Engineer: The target is an HTH domain protein: MVNERFTPTENQERVLDVFKKGREIPDEPWGYANPLRIRAETGMKKQRVNDALGSLVDAGWIEQHHVDDEPVRGLYRFVDDPREE

The starting nanobody, numbered sequentially along its chain, is: QVQLVESGGGLVQAGGSLRLSCAASGITDNLIDMGWYRQAPGKERELVAGIYLIVDITYYADSVKGRFTISRDNAKNTVYLQMNSLKPEDTAVYYCAALDVRRGDDDYWGQGTQVTVSS

Predicted structure:
Amino acid sequence: MVNERFTPTENQERVLDVFKKGREIPDEPWGYANPLRIRAETGMKKQRVNDALGSLVDAGWIEQHHVDDEPVRGLYRFVDDPREE
Amino acid sequence: QVQLVESGGGLVQAGGSLRLSCAASGITDNLIDMGWYRQAPGKERELVAGIYLIVDITYYADSVKGRFTISRDNAKNTVYLQMNSLKPEDTAVYYCAALDVRRGDDDYWGQGTQVTVSS
């Protein structure tokens, strides 16, 4: 369930932007990120990235990736940004 | 528990090509990402390319799309970065990095290999 009332902080927006890279390229995979890529692209410290990921998961805007219905630790995928059409 | 060793750097003229290699050794069973990052003097480290190993999906920084290609050889725990159409602004130390889920979000980094692109 995507929380349509959630308002990301600046740090949460920076993390969310990593998931959105590549959307404008047809047939290119997009919508994945992990803490390593996020720390490298944003410059944010480990705890700030982990807190932002947790908040975005709680809001339902991202989720952990699943293999055989089991979550993959450390791999996340984009679900939705309800502010976008 | 994981060691990363880069190789393949060097000096090349603009427009030229280089191929970097990163070999992972040790306990590699829980790696979920391997990738290439670079840092020029006085600048922050930036993404070049990576692979989400679980889903086998590659990703690239905008500045290298169409010029660089990341690939892997799972039998050797090795990733490669083919760098074509090199520009002076590609000059940097290139680091291999890997993400291991065994201990949370712990990163492993190589010592880096210098790439210098002359005009």
């Amino acid at each position: 369930m995507v929380n349509e009332r959630f308002t990301p902080t600046e740090n949460q927006e920076r993390v969310l932007d990593v998931f959105k890279k590549g959307r404008e390229i047809p047939d290119e995979p997009w919508g994945y990120a992990n803490p390593l890529r996020i720390r490298a692209e944003t410059g944010m410290k480990k705890q700030r990235v982990n807190d932002a990921l947790g908040s975005l998961v709680d809001a339902g805007w991202i989720e952990q990736h699943h293999v055989d219905d089991e979550p993959v630790r450390g791999l996340y995928r984009f679900v939705d940004d309800p502010r976008e059409e | 528990q994981v060691q990363l060793v880069e190789s393949g750097g060097g000096l090349v003229q603009a427009g030229g090509s280089l191929r970097l290699s990163c070999a992972a050794s040790g306990i590699t069973d829980n790696l979920i990402d391997m990738g290439w990052y670079r840092q020029a003097p006085g600048k922050e480290r930036e993404l070049v390319a990576g692979i989400y190993l679980i889903v086998d999906i590659t990703y690239y920084a905008d500045s290298v799309k169409g010029r660089f290609t990341i690939s892997r050889d799972n039998a050797k725990n090795t990733v490669y970065l083919q760098m074509n159409s090199l520009k002076p602004e590609d000059t940097a130390v290139y680091y291999c990095a890997a993400l291991d889920v065994r201990r949370g979000d712990d990163d492993y980094w190589g010592q880096g290999t210098q790439v210098t692109v002359s005009s």

Analyst: Every structure and effect discussed here is a prediction, and none rests on a binding measurement.

Engineer: What does L99K do in the binder's CDR3?

Analyst: Predicted binding is about the same. The leucine rests against target N34 and L36, whereas the lysine finds no lasting partner. Nearby contacts shift both ways: binder I32 and I54 gain some, while D33, V55 and V101 lose some. These changes may offset one another. The starting design remains the reference, against which each variant is compared.

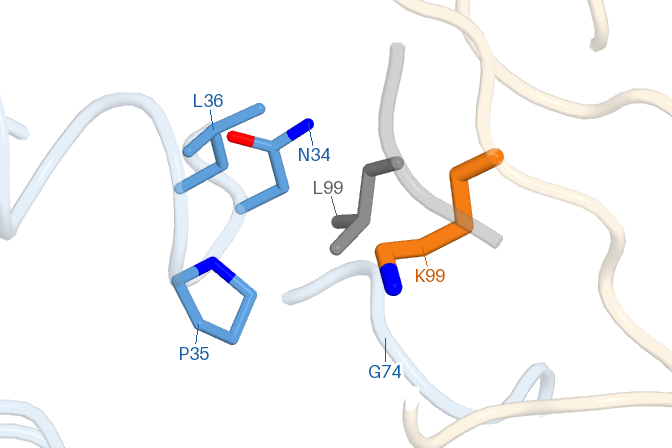
Close-up of L99K near target N34, P35, L36 and G74, with the old side chain in gray, the new one in orange and target residues in blue. The close-ups each come from a single predicted structure, whose polar contacts are dashed; only those that persist from model to model count as bonds in the text.

Engineer: And Y52A, in CDR2?

Analyst: That variant is predicted to bind far worse. The tyrosine lies against target Y32, A33, N34 and L75, and hydrogen-bonds to R37 and the backbone of Y32. Alanine has neither the ring nor the hydroxyl for that job. No reliable binding arrangement emerges, which suggests that this side chain is an anchor.

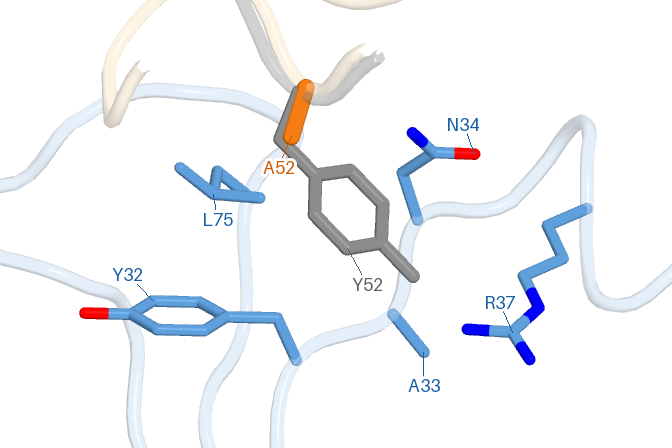
Y52A, with the variant overlaid on the reference pose, beside target Y32, A33, N34, R37 and L75.

Engineer: How does isoleucine fare there, in Y52I?

Analyst: Predicted binding is weaker. Isoleucine still meets target Y32 and L75, but it loses A33, N34 and both hydrogen bonds. Among other shifts, binder D105 loses its salt bridge to target R39. Hydrophobic bulk seems to replace only part of what tyrosine supplies.

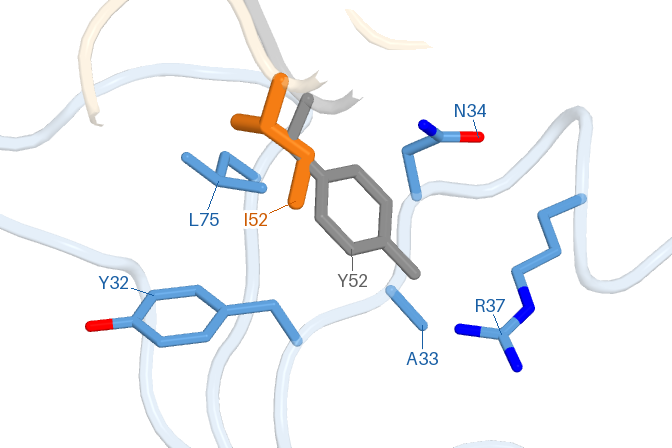
Y52I among target Y32, A33, N34, R37 and L75.

Engineer: What about a polar side chain, with Y52N?

Analyst: It is also predicted to bind worse. Of the tyrosine's partners, asparagine keeps only target L75. Its amide can form hydrogen bonds in principle, but it is probably too short to reach the same groups. The salt bridge from binder D105 to target R39 disappears again.

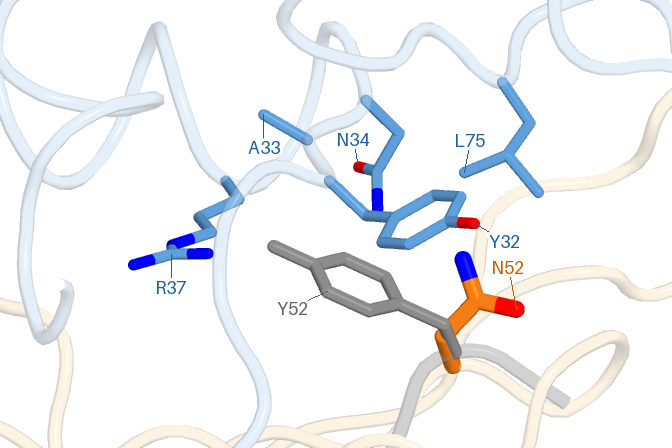
Y52N with target Y32, A33, N34, R37 and L75.

Engineer: Y52H puts a different ring at that position. What happens?

Analyst: Predicted binding is much weaker. Histidine touches only target L75 and reproduces neither hydrogen bond, so an aromatic ring alone does not appear sufficient. Its contacts match those of asparagine, and they don't explain why it fares worse.

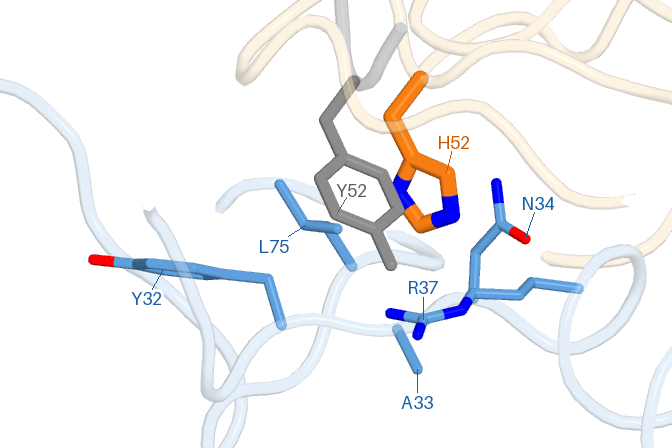
Y52H alongside target Y32, A33, N34, R37 and L75.

Engineer: Over in CDR1, what is the effect of D33H?

Analyst: The variant is predicted to bind worse. The binder's aspartate sits against target N34 and hydrogen-bonds to it, while histidine keeps the contact without the bond. CDR3 suffers too, as binder V101 loses its backbone hydrogen bond to target R73 and binder D105 loses its hold on target P35 and its salt bridge to R39. A small carboxylate probably suits the amide of N34 better than a bulky ring does.

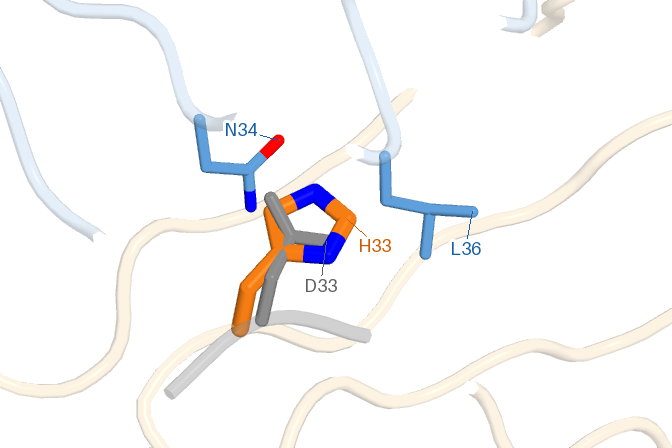
D33H next to target N34 and L36.

Engineer: Back in CDR2, how does Y52S do?

Analyst: Predicted binding falls sharply. Serine has a hydroxyl, but holds it close to the backbone, presumably well short of the tyrosine's hydrogen-bond partners. It also offers little surface to target Y32 and L75. The complex has no dependable pose from which to read new contacts.

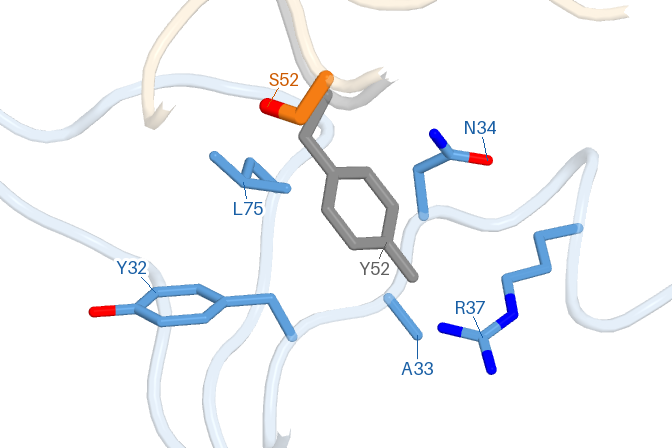
Y52S and target Y32, A33, N34, R37 and L75.

Engineer: What comes of V101P in CDR3?

Analyst: Predicted binding is essentially unchanged. Proline leans on target R73 as valine does, but the backbone hydrogen bond to that residue is gone. Binder D105 also rearranges, giving up target P35 and R39 and gaining a backbone hydrogen bond to K46. The loop seems able to tolerate these exchanges, but with no gain the reference keeps its valine.

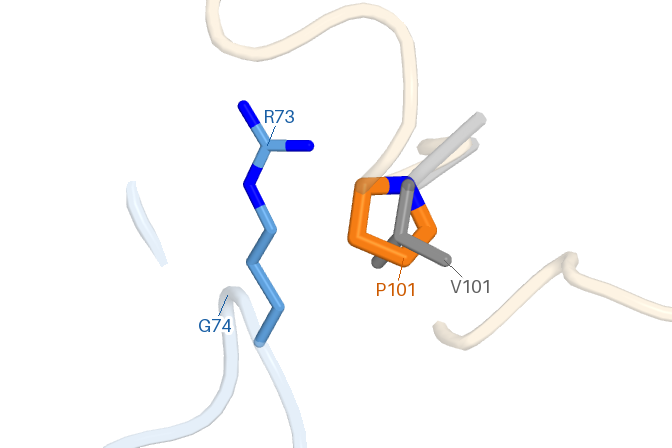
V101P beside target R73 and G74.

Engineer: And reversing a charge in that loop, with D107R?

Analyst: That one is predicted to bind far worse. The aspartate lies against target L36 and forms a salt bridge with R39. Arginine would put a longer, positive side chain beside that positive partner, so repulsion is a likely cause. It remains an inference, because the variant has no trustworthy pose.

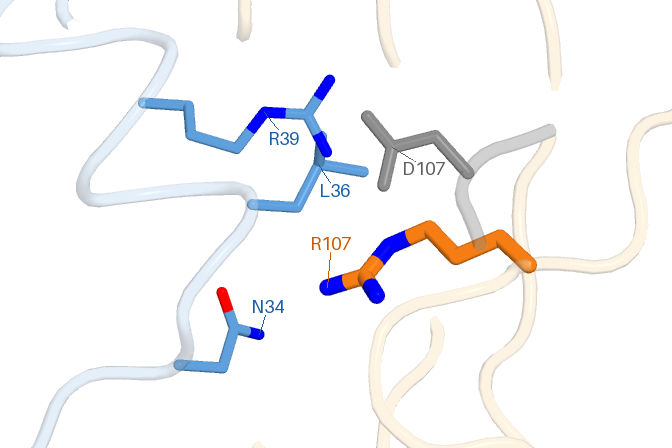
D107R near target N34, L36 and R39.

Engineer: What does the larger side chain of I57Y do in CDR2?

Analyst: It weakens predicted binding. The isoleucine contacts target P29 and Y32. Tyrosine keeps both, adds W30 and hydrogen-bonds to the backbone of P29. However, binder Y52 trades its hydrogen bond with target R37 for one with the N34 backbone, and CDR3 loses a hydrogen bond to target R73 and a contact with P35. The local gains may come at the expense of the overall fit.

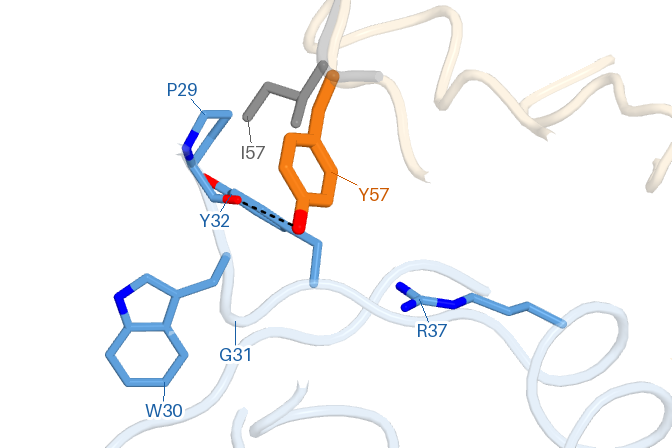
I57Y with target P29, W30, G31, Y32 and R37.

Engineer: D33E keeps the negative charge in CDR1. How does it compare?

Analyst: Predicted binding is far weaker. Glutamate only grazes target N34 and L36, without the aspartate's hydrogen bond to N34, and binder D105 loses its salt bridge to target R39. The extra methylene probably carries the carboxylate out of position. Together with the histidine result, this suggests that exact reach matters here and charge alone is not enough.

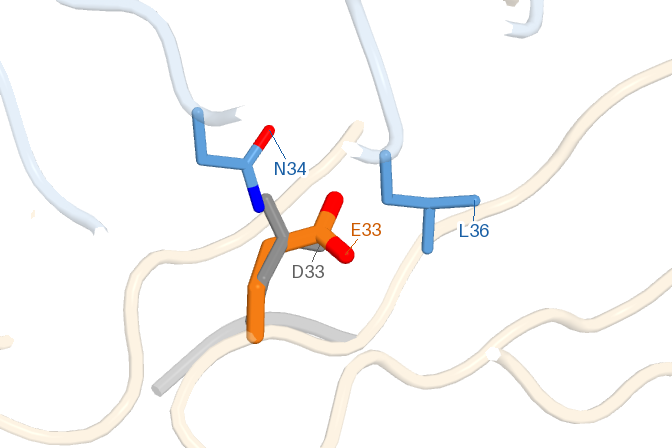
D33E beside target N34 and L36.

Engineer: What if position 52 has no side chain, as in Y52G?

Analyst: The variant is predicted to bind much worse. Glycine removes all the tyrosine's side-chain packing and hydrogen bonding, and may make CDR2 more flexible. As with alanine and serine, no convincing pose results. Tyrosine seems to provide a combination of reach, flat surface and polarity that none of these replacements matches.

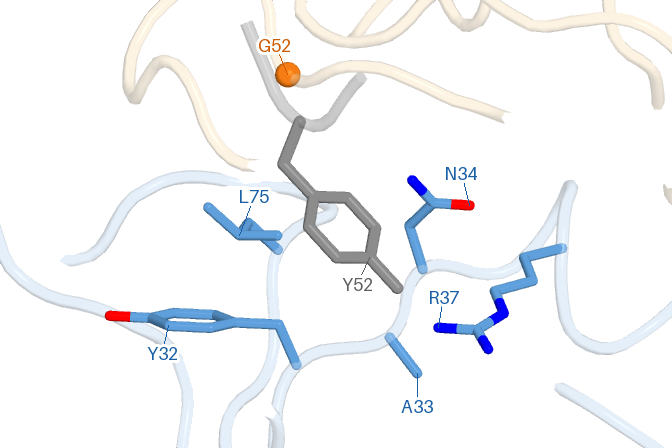
Y52G, with the variant superimposed on the reference pose, near target Y32, A33, N34, R37 and L75.

Engineer: What is the outcome for V101S in CDR3?

Analyst: It is predicted to bind better, and becomes the new reference. Valine contacts target R73 and forms a backbone hydrogen bond with it, whereas serine only brushes that residue. Binder V55 also loses touch with target L75, so the contacts don't account for the gain. A small polar residue may simply suit this spot beside a charged side chain. Proline's result also suggests that the hydrogen bond from position 101 is dispensable.

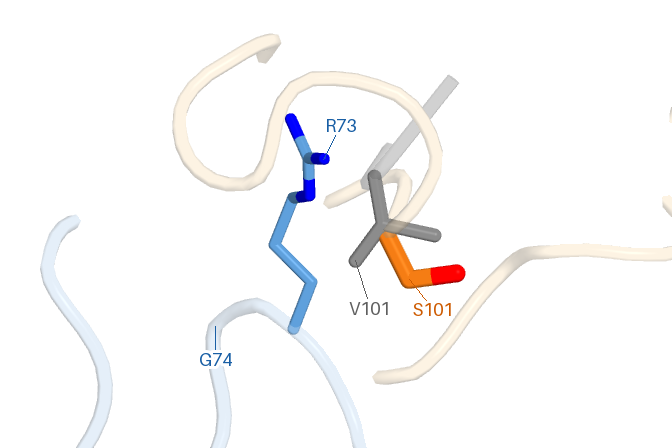
V101S next to target R73 and G74.

Engineer: With S101 in place, what does T58P do in CDR2?

Analyst: It leaves predicted binding about where it is. The threonine barely reaches target P29, and proline has no consistent partner, although binder I54 picks up target L75. This peripheral position appears to tolerate a stiffer backbone without benefiting from it. The mutation is not kept.

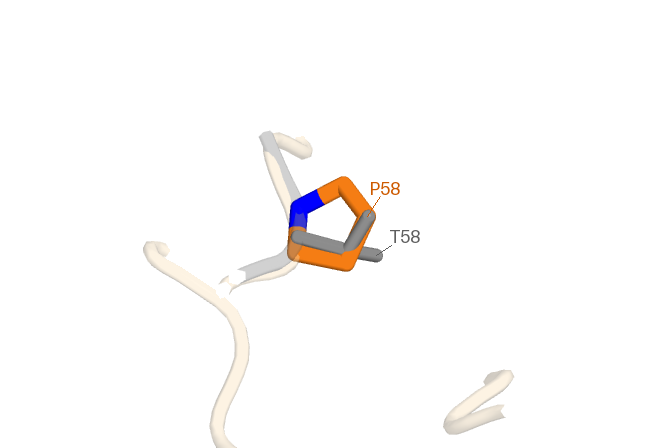
T58P, with no target residue near enough to be drawn.

Engineer: How about R103D in CDR3?

Analyst: Predicted binding is much weaker. Neither side chain makes a persistent contact with the target. Elsewhere, binder D105 loses its hydrogen bond to target N50, binder V55 swaps target Y32 for L75, and binder A97 gains target L36. The cause may be indirect: another negative charge close to the binder's D105, D106 and D107 could alter the loop's shape.

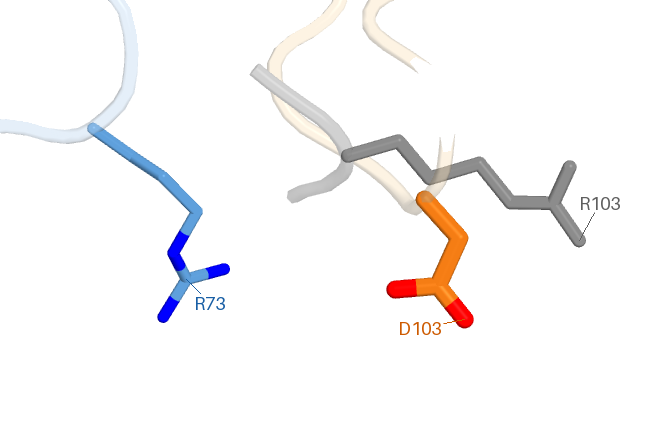
R103D near target R73.

Engineer: And G104D, next door?

Analyst: That variant is predicted to bind worse. Glycine skims target R73 and G74, while aspartate skims only R73 and forms no salt bridge with it. Binder D105 again loses its hydrogen bond to target N50. Glycine may allow a backbone turn that positions D105, or the added charge may crowd an already acidic stretch.

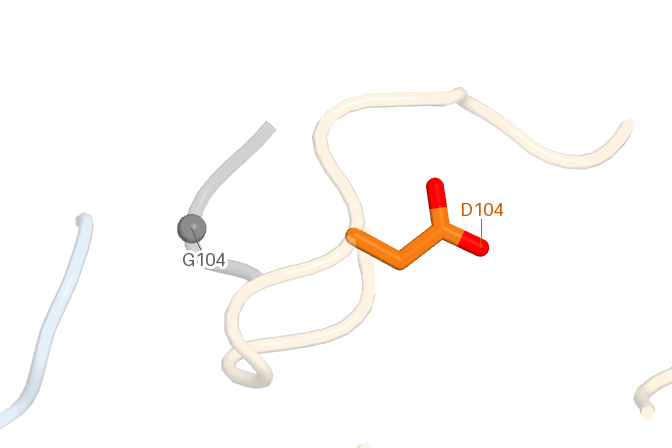
G104D, with the earlier binder overlaid on the new pose and no target residue close enough to be drawn.

Engineer: What happens with an uncharged residue at 103, in R103G?

Analyst: Predicted binding is weaker, though less so than with aspartate. Glycine makes only glancing contact with target R73, and binder D107 comes away from target L36. Since both replacements cost something, the arginine may support the loop or balance its charge despite having no stable target partner. That would fit charge reversal being more damaging than removal.

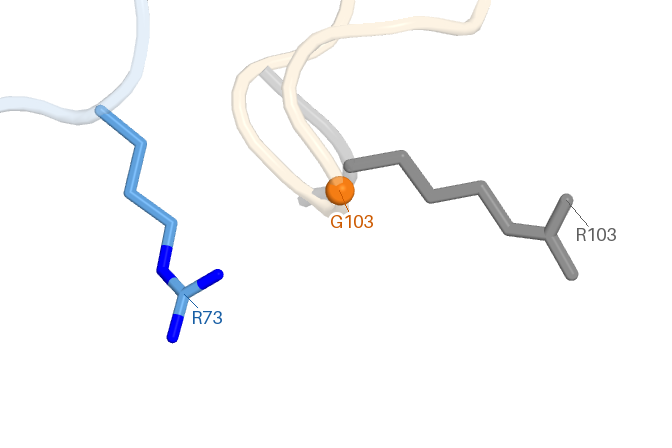
R103G beside target R73.

Engineer: What does Y59H do in CDR2?

Analyst: It is predicted to bind far worse. The tyrosine lies against target R37, while histidine scarcely touches it, and no other contact changes. A broad, electron-rich ring makes a good partner for arginine, and the smaller imidazole probably cannot cover it as well.

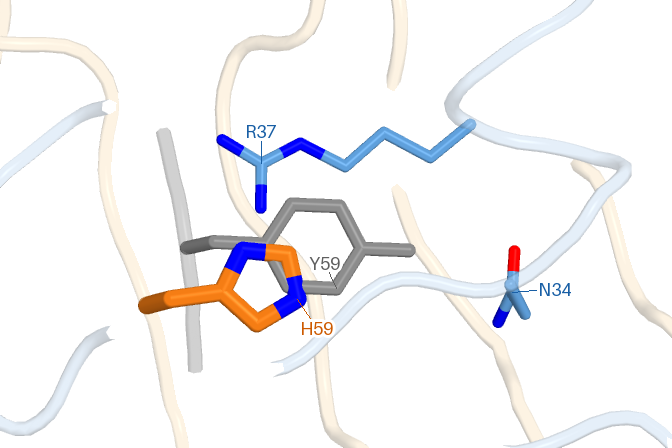
Y59H with target N34 and R37.

Engineer: And T28I, in CDR1?

Analyst: Predicted binding is stronger, so this variant becomes the reference. Neither threonine nor isoleucine holds a contact with the target. The one change is in CDR3, where binder D105 gains a backbone hydrogen bond to target K46. An indirect effect on loop shape is possible, but the contacts don't show how it would arise.

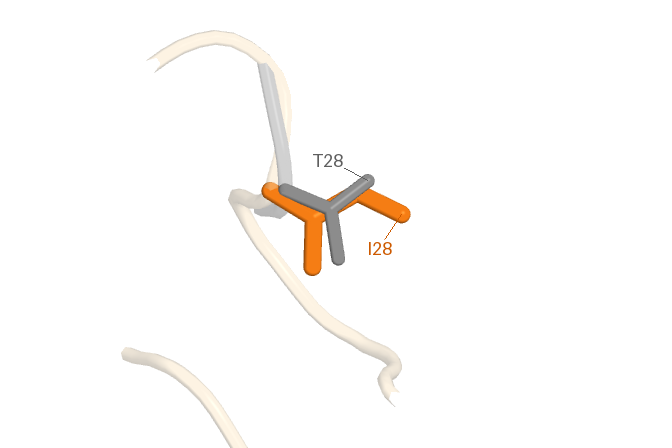
T28I, with no target residue within drawing range.

Engineer: Which design is best overall?

Analyst: The one carrying V101S and T28I, which has a confidently modelled interface and is predicted to bind far better than the start. Its sequence is: QVQLVESGGGLVQAGGSLRLSCAASGIIDNLIDMGWYRQAPGKERELVAGIYLIVDITYYADSVKGRFTISRDNAKNTVYLQMNSLKPEDTAVYYCAALDSRRGDDDYWGQGTQVTVSS

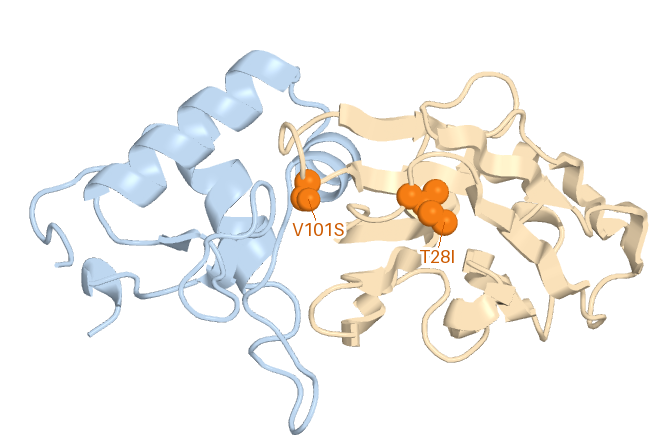
The whole final complex, with the target in pale blue, the binder in pale orange and the side chains that differ from the start as orange spheres.

Engineer: So what does this target want from a binder?

Analyst: The predictions favor tyrosine at binder position 52, lying across target Y32, A33 and L75 and hydrogen-bonding to R37 and the Y32 backbone. They favor another tyrosine at 59, against target R37, and isoleucine over tyrosine at 57, beside target P29 and Y32. Aspartate is preferred at 33, where it reaches target N34, and at 107, opposite target R39. In the final model, binder D105 also engages target P35, K46 and N50, and binder Y37 and W109 cover target L36, though none of those binder positions is varied here. Binder L99 joins them on L36 but tolerates lysine.

Around that core, the predictions favor serine at 101, isoleucine at 28, and keeping R103 and G104, all of which have little or no direct contact. They argue against shrinking either CDR2 tyrosine, enlarging D33, facing target R39 with a positive charge, or adding aspartate at 103 or 104. Extra contacts at one position are no guarantee of stronger predicted binding, so each mutation is best judged across the whole interface.